Q: What is the target?

A: It is a DUF2442 domain-containing protein from Bacillota, or possibly one domain of that protein. The site combines strand residues with the loop at the end of its chain.

Q: The binder is a nanobody, and both chains are numbered sequentially, with no antibody scheme.

Target: MKSPDIIRAKVLDDYLIHITFENGEERIFDIKPYLKYPVFKPLKDEKEFNSYKIVDGTIEWSCGADLSTDTFYIESKALKNNAIM

Starting nanobody: EVQLVESGGGLVRAGGSLRLSCAASLRASNVLIEAMGWFRQDPGKEREFVAAIYMYLDLTSYPDSVKGRFTISKDNARNAVYLQMNNLKPEDTAVYYCAVRALVLGEEEDPKYWGQGTQVTVSS

Here is the predicted structure of the unmutated complex.
Amino acid sequence: MKSPDIIRAKVLDDYLIHITFENGEERIFDIKPYLKYPVFKPLKDEKEFNSYKIVDGTIEWSCGADLSTDTFYIESKALKNNAIM
Amino acid sequence: EVQLVESGGGLVRAGGSLRLSCAASLRASNVLIEAMGWFRQDPGKEREFVAAIYMYLDLTSYPDSVKGRFTISKDNARNAVYLQMNNLKPEDTAVYYCAVRALVLGEEEDPKYWGQGTQVTVSS
């Protein structure tokens, strides 16, 4: 695995997740494309979506849904903290 | 796309205070507001940075010319920012523009949007 581990996550509105990686990067991930798959459909429930935890450097939900750290890293969009504008 | 509504400008005596407001309206579901801020401009000159706040990071930024006098704050639920301008000086007179850097999910570009500007005039 070449992607950095996830050390912190905060769920946002509209099925977005603000993720902090061990290398200091902060990124926004969109789980909506995954909601069509059966294992992820329970995440449409707000209580279930908020049930996440960080396990082994990635995010898991109590319903059993998870994604690899690589998926979270590669498919997310970086926040820029060194540019004004 | 993003539409901006600015308010709060006007005429004030030196030493006075004004509070600028800017609210962003989003019309696309894949767009977030990454950062918001204020620039100001005299006619014929480039826009000067005044303040920025990052909506998802714990960061604010000010140039030395306004540090200690201006404070930017945010309301993420409303996609809005406020600029409290205290101890205003005649050199603070300018058109103040709200600026937004959007974050477009699934795309690499982060487009910028500008407000129409609001006049702030500080009389001696």
């Amino acid at each position: 695995m070449k992607s950095p581990d996830i050390i912190r996550a905060k769920v946002l509105d509209d099925y977005l997740i603000h993720i902090t990686f061990e290398n200091g990067e902060e990124r926004i991930f969109d789980i909506k494309p995954y909601l069509k798959y059966p294992v992820f459909k329970p995440l449409k429930d707000e209580k279930e979506f908020n049930s996440y935890k960080i396990v082994d450097g990635t995010i898991e939900w109590s319903c059993g849904a998870d994604l690899s750290t690589d998926t979270f890293y590669i498919e997310s969009k970086a926040l820029k903290n060194n540019a004004i504008m | 796309e993003v539409q901006l509504v600015e308010s709060g400008g006007g005429l004030v005596r030196a030493g006075g205070s004004l509070r600028l407001s800017c609210a962003a309206s989003l019309r696309a579901s894949n767009v977030l507001i990454e950062a918001m801020g204020w620039f100001r401009q005299d006619p014929g000159k480039e826009r000067e940075f005044v303040a920025a706040i990052y909506m998802y990071l714990d960061l604010t930024s000010y140039p030395d010319s306004v540090k200690g006098r201006f404070t930017i704050s945010k309301d993420n639920a409303r996609n809005a920012v406020y600029l409290q301008m205290n101890n205003l000086k005649p050199e603070d007179t300018a058109v103040y523009y709200c600026a937004v850097r959007a974050l477009v999910l699934g795309e690499e570009e982060d487009p910028k949007y500008w407000g129409q500007g609001t006049q702030v005039t500080v009389s001696s």

What counts as evidence here?

A: Every structure and every effect on binding is computed, and none is measured. Each design is compared with the working design, the best so far.

Q: What does leucine 103 to methionine do? In the binder's CDR3, Leu103 rests against the target's Lys77.

A: Predicted affinity rises, and this becomes the working design. Met103 keeps that contact and also reaches the target's Ile28 and Leu79. Its longer, flexible chain probably covers more nonpolar surface.

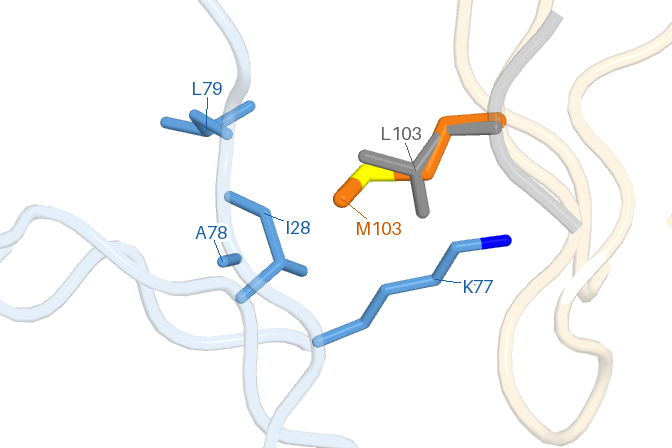
Leucine 103 to methionine, with the old side chain gray, the new one orange, and the target's Ile28, Lys77 and Leu79 blue. In every panel, a dashed line is a polar contact in that particular model; some don't hold up in repeat predictions, and the text doesn't count them.

Q: And tyrosine 56 to tryptophan, in CDR2? Tyr56 lies against the target's Leu12 and Leu79.

A: The modelled interaction gets much weaker. No reliable binding arrangement emerges, so there are no new contacts to read. The larger ring system may not fit the tyrosine's space.

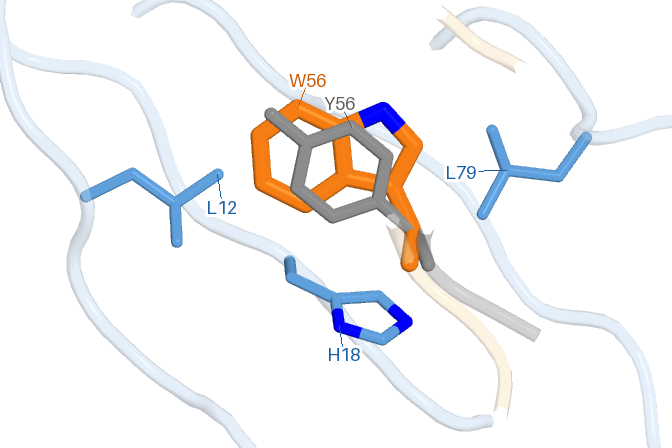
Tyrosine 56 to tryptophan, near the target's Leu12, His18 and Leu79.

Q: Lys112 in CDR3 touches the target's Met85. What about lysine 112 to isoleucine?

A: Predicted affinity falls. Ile112 still touches Met85, but the binder's Arg101 trades hydrogen bonds to the target's Lys80 and Asn82 for one to Ile84. Since Met85 ends the target chain, a positive side chain may suit it better than a purely nonpolar one.

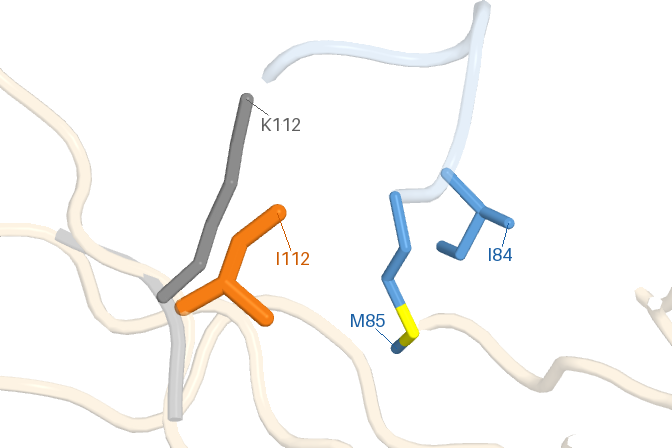
Lysine 112 to isoleucine, beside the target's Ile84 and Met85.

Q: How does leucine 57 to tyrosine fare? This CDR2 leucine contacts the target's Glu26, Leu79 and Asn81.

A: It brings a large fall in predicted affinity. Tyr57 meets the same residues, while the binder's Leu59 loses the target's Asn81, and its Ala35 and Phe39 lose Ile84. The bulky ring may displace the target's terminal loop.

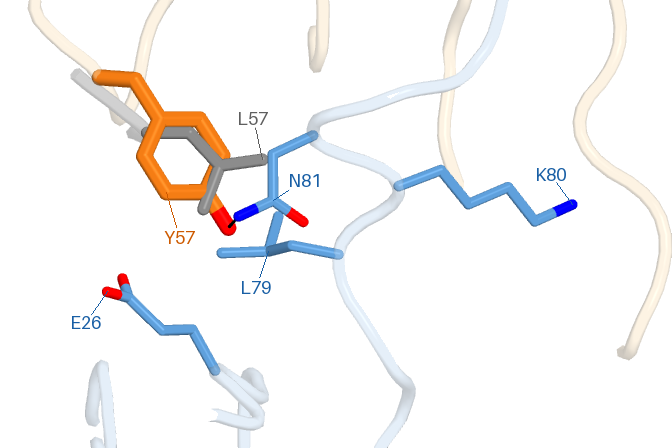
Leucine 57 to tyrosine, with the target's Glu26, Leu79 and Asn81.

Q: Also in CDR2, Tyr54 touches the target's Asn81 and hydrogen-bonds to the backbone of Asn81 and Asn82. What follows from tyrosine 54 to glutamine?

A: The modelled interaction gets stronger, so Gln54 joins Met103 in the working design. It hydrogen-bonds to the backbone of the target's Lys80 and rests on Asn82. The binder's Ala52 now meets the target's Ala83 and Met85, although some contacts with Leu79 and Ile84 go. A slimmer polar side chain seems to let the loop settle differently.

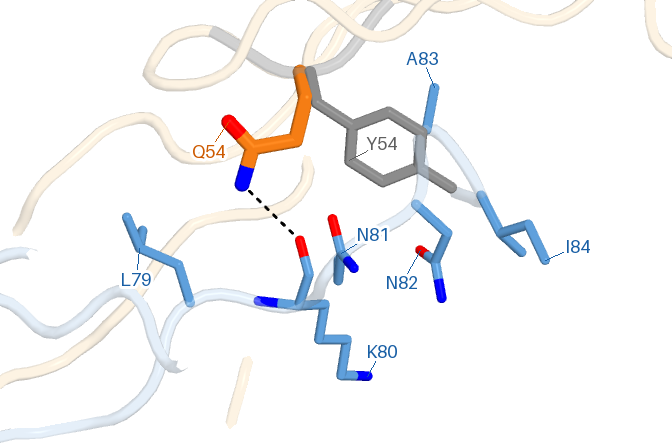
Tyrosine 54 to glutamine, along the target's loop from Leu79 to Ile84.

Q: Take isoleucine 53 to arginine with leucine 105 to glycine. Ile53 in CDR2 only grazes the target's Ala83, while Leu105 in CDR3 sits on its Leu16 and Ile28.

A: Predicted affinity falls sharply. Arg53 still just brushes Ala83, and Gly105 makes no lasting contact. Lost nonpolar packing is a plausible cause, but the arginine could also contribute.

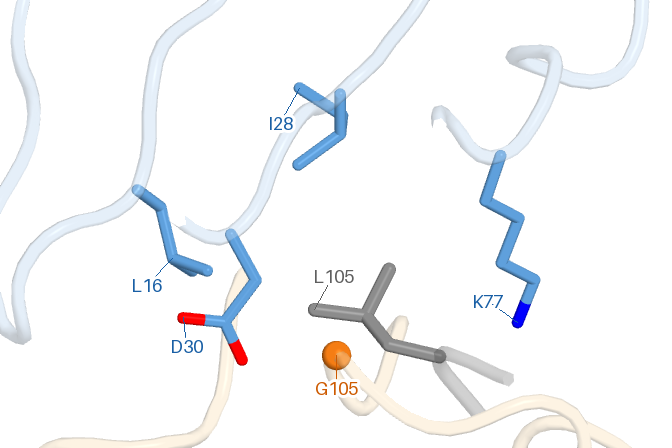
Leucine 105 to glycine, near the target's Leu16, Ile28, Asp30 and Lys77.

Q: What about leucine 32 to isoleucine with alanine 52 to serine? Leu32 in CDR1 covers the target's Leu16 and Ile28, and Ala52 in CDR2 touches its Ala83 and Met85.

A: Predicted affinity holds about level, and neither edit is kept. Ile32 retains only Ile28, while Ser52 keeps the alanine's contacts and adds a hydrogen bond to the Ala83 backbone. A gain may offset a loss, or both may matter little.

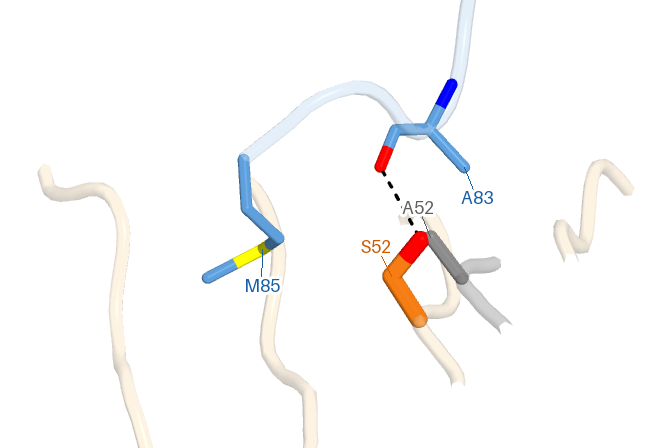
Alanine 52 to serine, beside the target's Ala83 and Met85.

Q: And glutamine 54 to serine with arginine 101 to methionine? Gln54 bonds to the target's Lys80 backbone and touches Asn82. Arg101 in CDR3 bonds to the target's Ile84 backbone and lies against Met85 and the like-charged Lys80.

A: The modelled interaction gets far weaker, and the complex has no dependable structure. Serine is short and methionine cannot replace arginine's hydrogen bonding, so the hold on the loop may fail. The two effects cannot be separated.

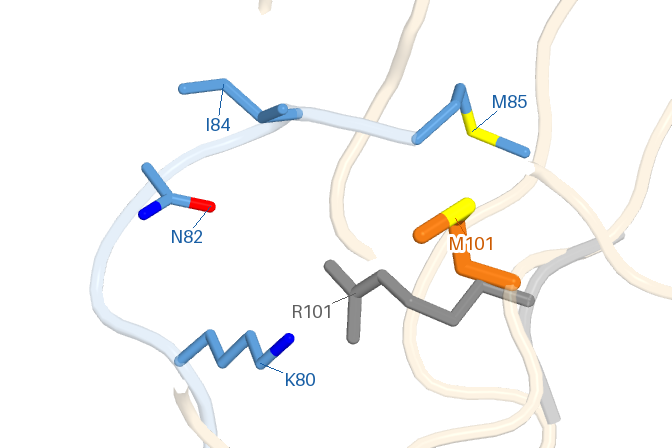
Arginine 101 to methionine, with the variant laid onto the earlier design's pose near the target's Lys80, Ile84 and Met85.

Q: Val104 in CDR3 hydrogen-bonds through its backbone to the target's Lys77. What does valine 104 to isoleucine do?

A: Predicted affinity is essentially unchanged, and valine stays. Ile104 makes the same bond, which presumably depends little on the side chain.

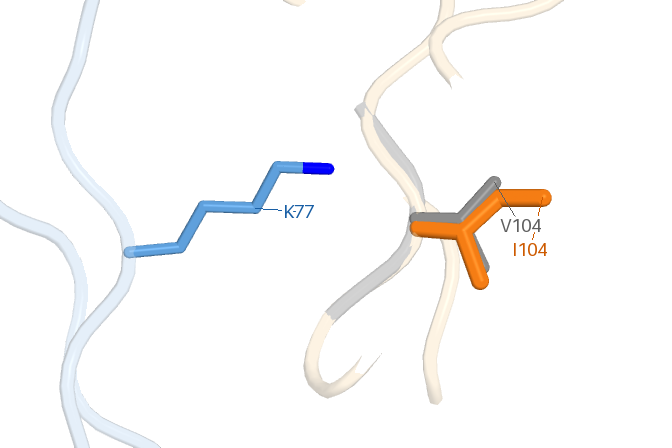
Valine 104 to isoleucine, next to the target's Lys77.

Q: And valine 104 to tyrosine, starting from that same backbone contact?

A: The modelled interaction stays about as strong, so the working design stands. The bond persists, and the binder's Asn30 gains one to the target's Lys32. The ring itself finds no partner, which may explain the indifference.

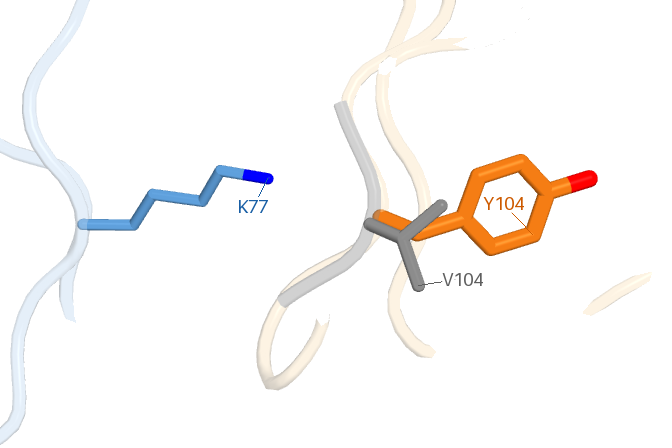
Valine 104 to tyrosine, with the target's Lys77.

Q: In CDR1, Ser29 makes only glancing contact with the target's Asp14 and Lys32. How about serine 29 to arginine?

A: There is no clear change in predicted affinity, and serine remains. Arg29 touches both residues, forming a salt bridge with Asp14 but bringing its positive charge near Lys32. Attraction and repulsion may cancel.

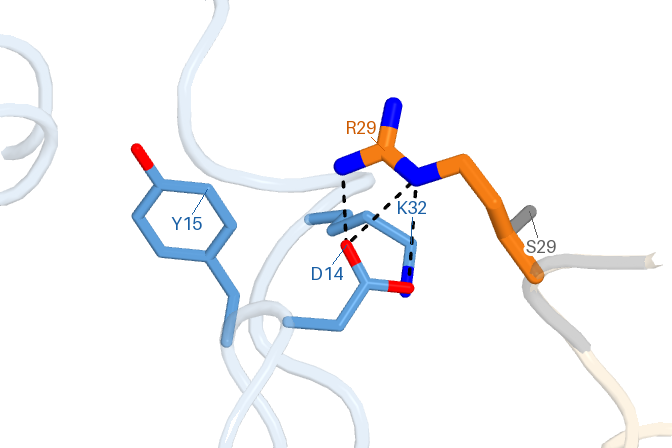
Serine 29 to arginine, near the target's Asp14, Tyr15 and Lys32.

Q: Consider leucine 105 to glycine with aspartate 110 to leucine, both in CDR3. Leu105 covers the target's Leu16 and Ile28, and Asp110 forms salt bridges with its Lys77 and Lys80.

A: Predicted affinity falls steeply. Gly105 scarcely reaches Lys77, Leu110 has no stable contact, and the binder's Met103 loses the target's Ile28 and Leu79. Removing both packing and charge pairing probably loosens CDR3, though each edit's share is unknown.

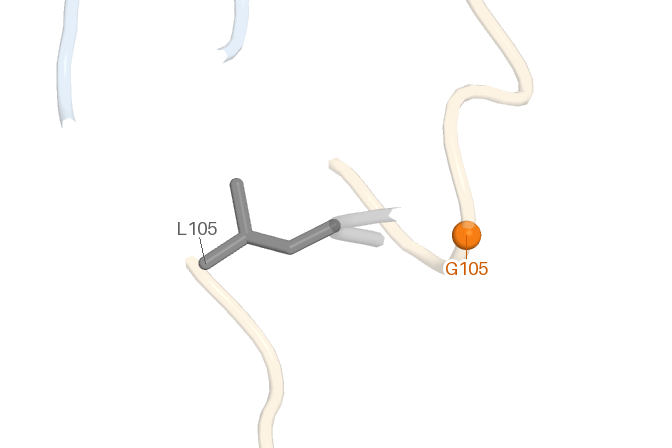
Leucine 105 to glycine, with the old binder laid onto the new pose and no target residue close enough to draw.

Q: What happens in CDR2 with leucine 57 to glycine and leucine 59 to phenylalanine? Leu57 now touches only the target's Glu26, and Leu59 its Asn81 and Asn82.

A: The modelled interaction gets weaker. Gly57 has no consistent contact, and Phe59 keeps only Asn82. Either edit could be responsible, since both give up some packing.

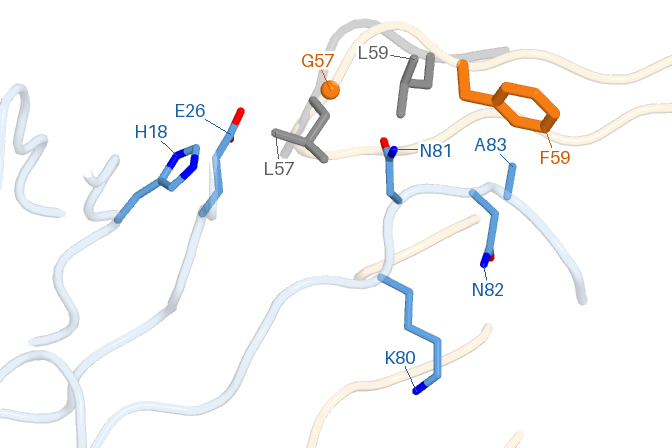
Leucine 57 to glycine and leucine 59 to phenylalanine, near the target's Glu26, Asn81 and Asn82.

Q: And leucine 57 to glutamate, where the leucine meets the target's Glu26?

A: The fall in predicted affinity is large. Glu57 still touches Glu26, putting negative charges side by side, and repulsion is the likely cost. With the tyrosine and glycine designs, this suggests a preference for a medium-sized, uncharged side chain.

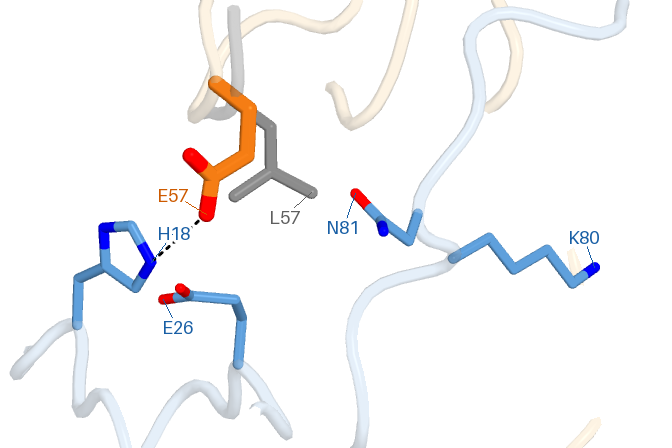
Leucine 57 to glutamate, with the target's His18, Glu26 and Asn81.

Q: What of valine 104 to isoleucine with leucine 105 to tyrosine? Val104 has its backbone bond to the target's Lys77, and Leu105 rests on the target's Leu16 and Ile28.

A: Predicted affinity hardly moves, and the pair is not kept. Ile104 preserves the bond. Tyr105 leaves Leu16, hydrogen-bonds to the target's Ile28 backbone and lies against its Ile28, Asp30, Ser76 and Lys77. Losses elsewhere, including the binder's Leu32 contact with Leu16, may balance these gains.

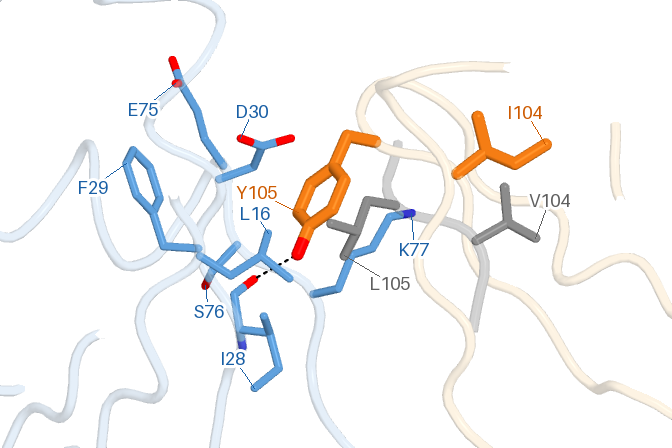
Leucine 105 to tyrosine and valine 104 to isoleucine, near the target's Leu16, Ile28, Asp30 and Lys77.

Q: How do asparagine 30 to glycine and leucine 105 to methionine fare? Asn30 in CDR1 has no regular partner, while Leu105 contacts the target's Leu16 and Ile28.

A: The modelled interaction gets stronger, and both edits enter the working design. The Gly30 backbone hydrogen-bonds to the target's Asp14, as does the binder's Ser29. Met105 leaves the target's Leu16 and spans its Ile28, Asp30 and Lys77. Glycine may let CDR1 bend toward Asp14 while methionine adapts to the surface, but neither can be credited alone.

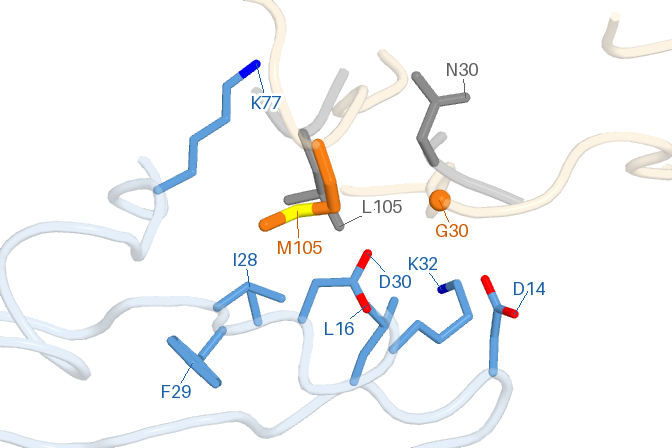
Leucine 105 to methionine and asparagine 30 to glycine, with the target's Asp14, Ile28, Asp30 and Lys77.

Q: And valine 31 to threonine with methionine 55 to leucine? Val31 in CDR1 skims the target's Asp14, and Met55 in CDR2 has no sustained contact.

A: Predicted affinity stays about the same, so neither is adopted. Thr31 likewise skims Asp14, and Leu55 finds no partner. Both positions seem peripheral.

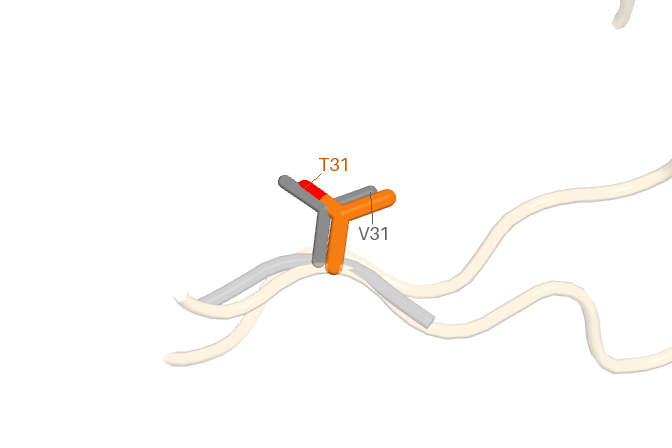
Valine 31 to threonine, with no target residue close enough to draw.

Q: Which design is best overall?

A: It carries asparagine 30 to glycine, tyrosine 54 to glutamine, leucine 103 to methionine and leucine 105 to methionine. Its predicted affinity is far above that of the starting nanobody, and its interface is modelled with confidence.

Final nanobody: EVQLVESGGGLVRAGGSLRLSCAASLRASGVLIEAMGWFRQDPGKEREFVAAIQMYLDLTSYPDSVKGRFTISKDNARNAVYLQMNNLKPEDTAVYYCAVRAMVMGEEEDPKYWGQGTQVTVSS

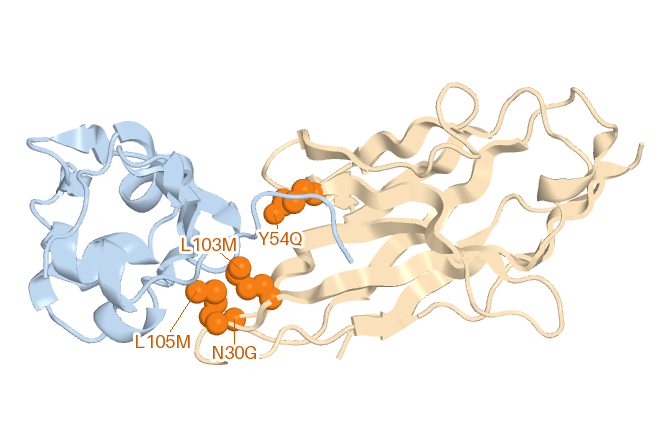
The whole final complex, with the target pale blue, the binder pale orange and the side chains that differ from the start as orange spheres.

Q: What does this target want from a binder?

A: The predictions favor nonpolar cover for the target's Leu12, Leu16, Ile28 and Leu79, supplied by the binder's Leu32, Tyr56 and flexible Met103 and Met105. They also favor polar partners along the target's terminal loop. The binder's Glu34, Gln54, Arg101 and Lys112 hydrogen-bond to its backbone, and Asp110 pairs with the target's Lys77 and Lys80. At the edge, the binder's Ser29 and Gly30 meet the target's Asp14. Binder position 104 works through its backbone and tolerates larger side chains.

The predictions disfavor tryptophan at binder position 56, tyrosine or glutamate in place of Leu57, and isoleucine at 112. Glycine at 105 and nonpolar replacements for Arg101 or Asp110 also look best avoided, although that evidence comes only from paired edits.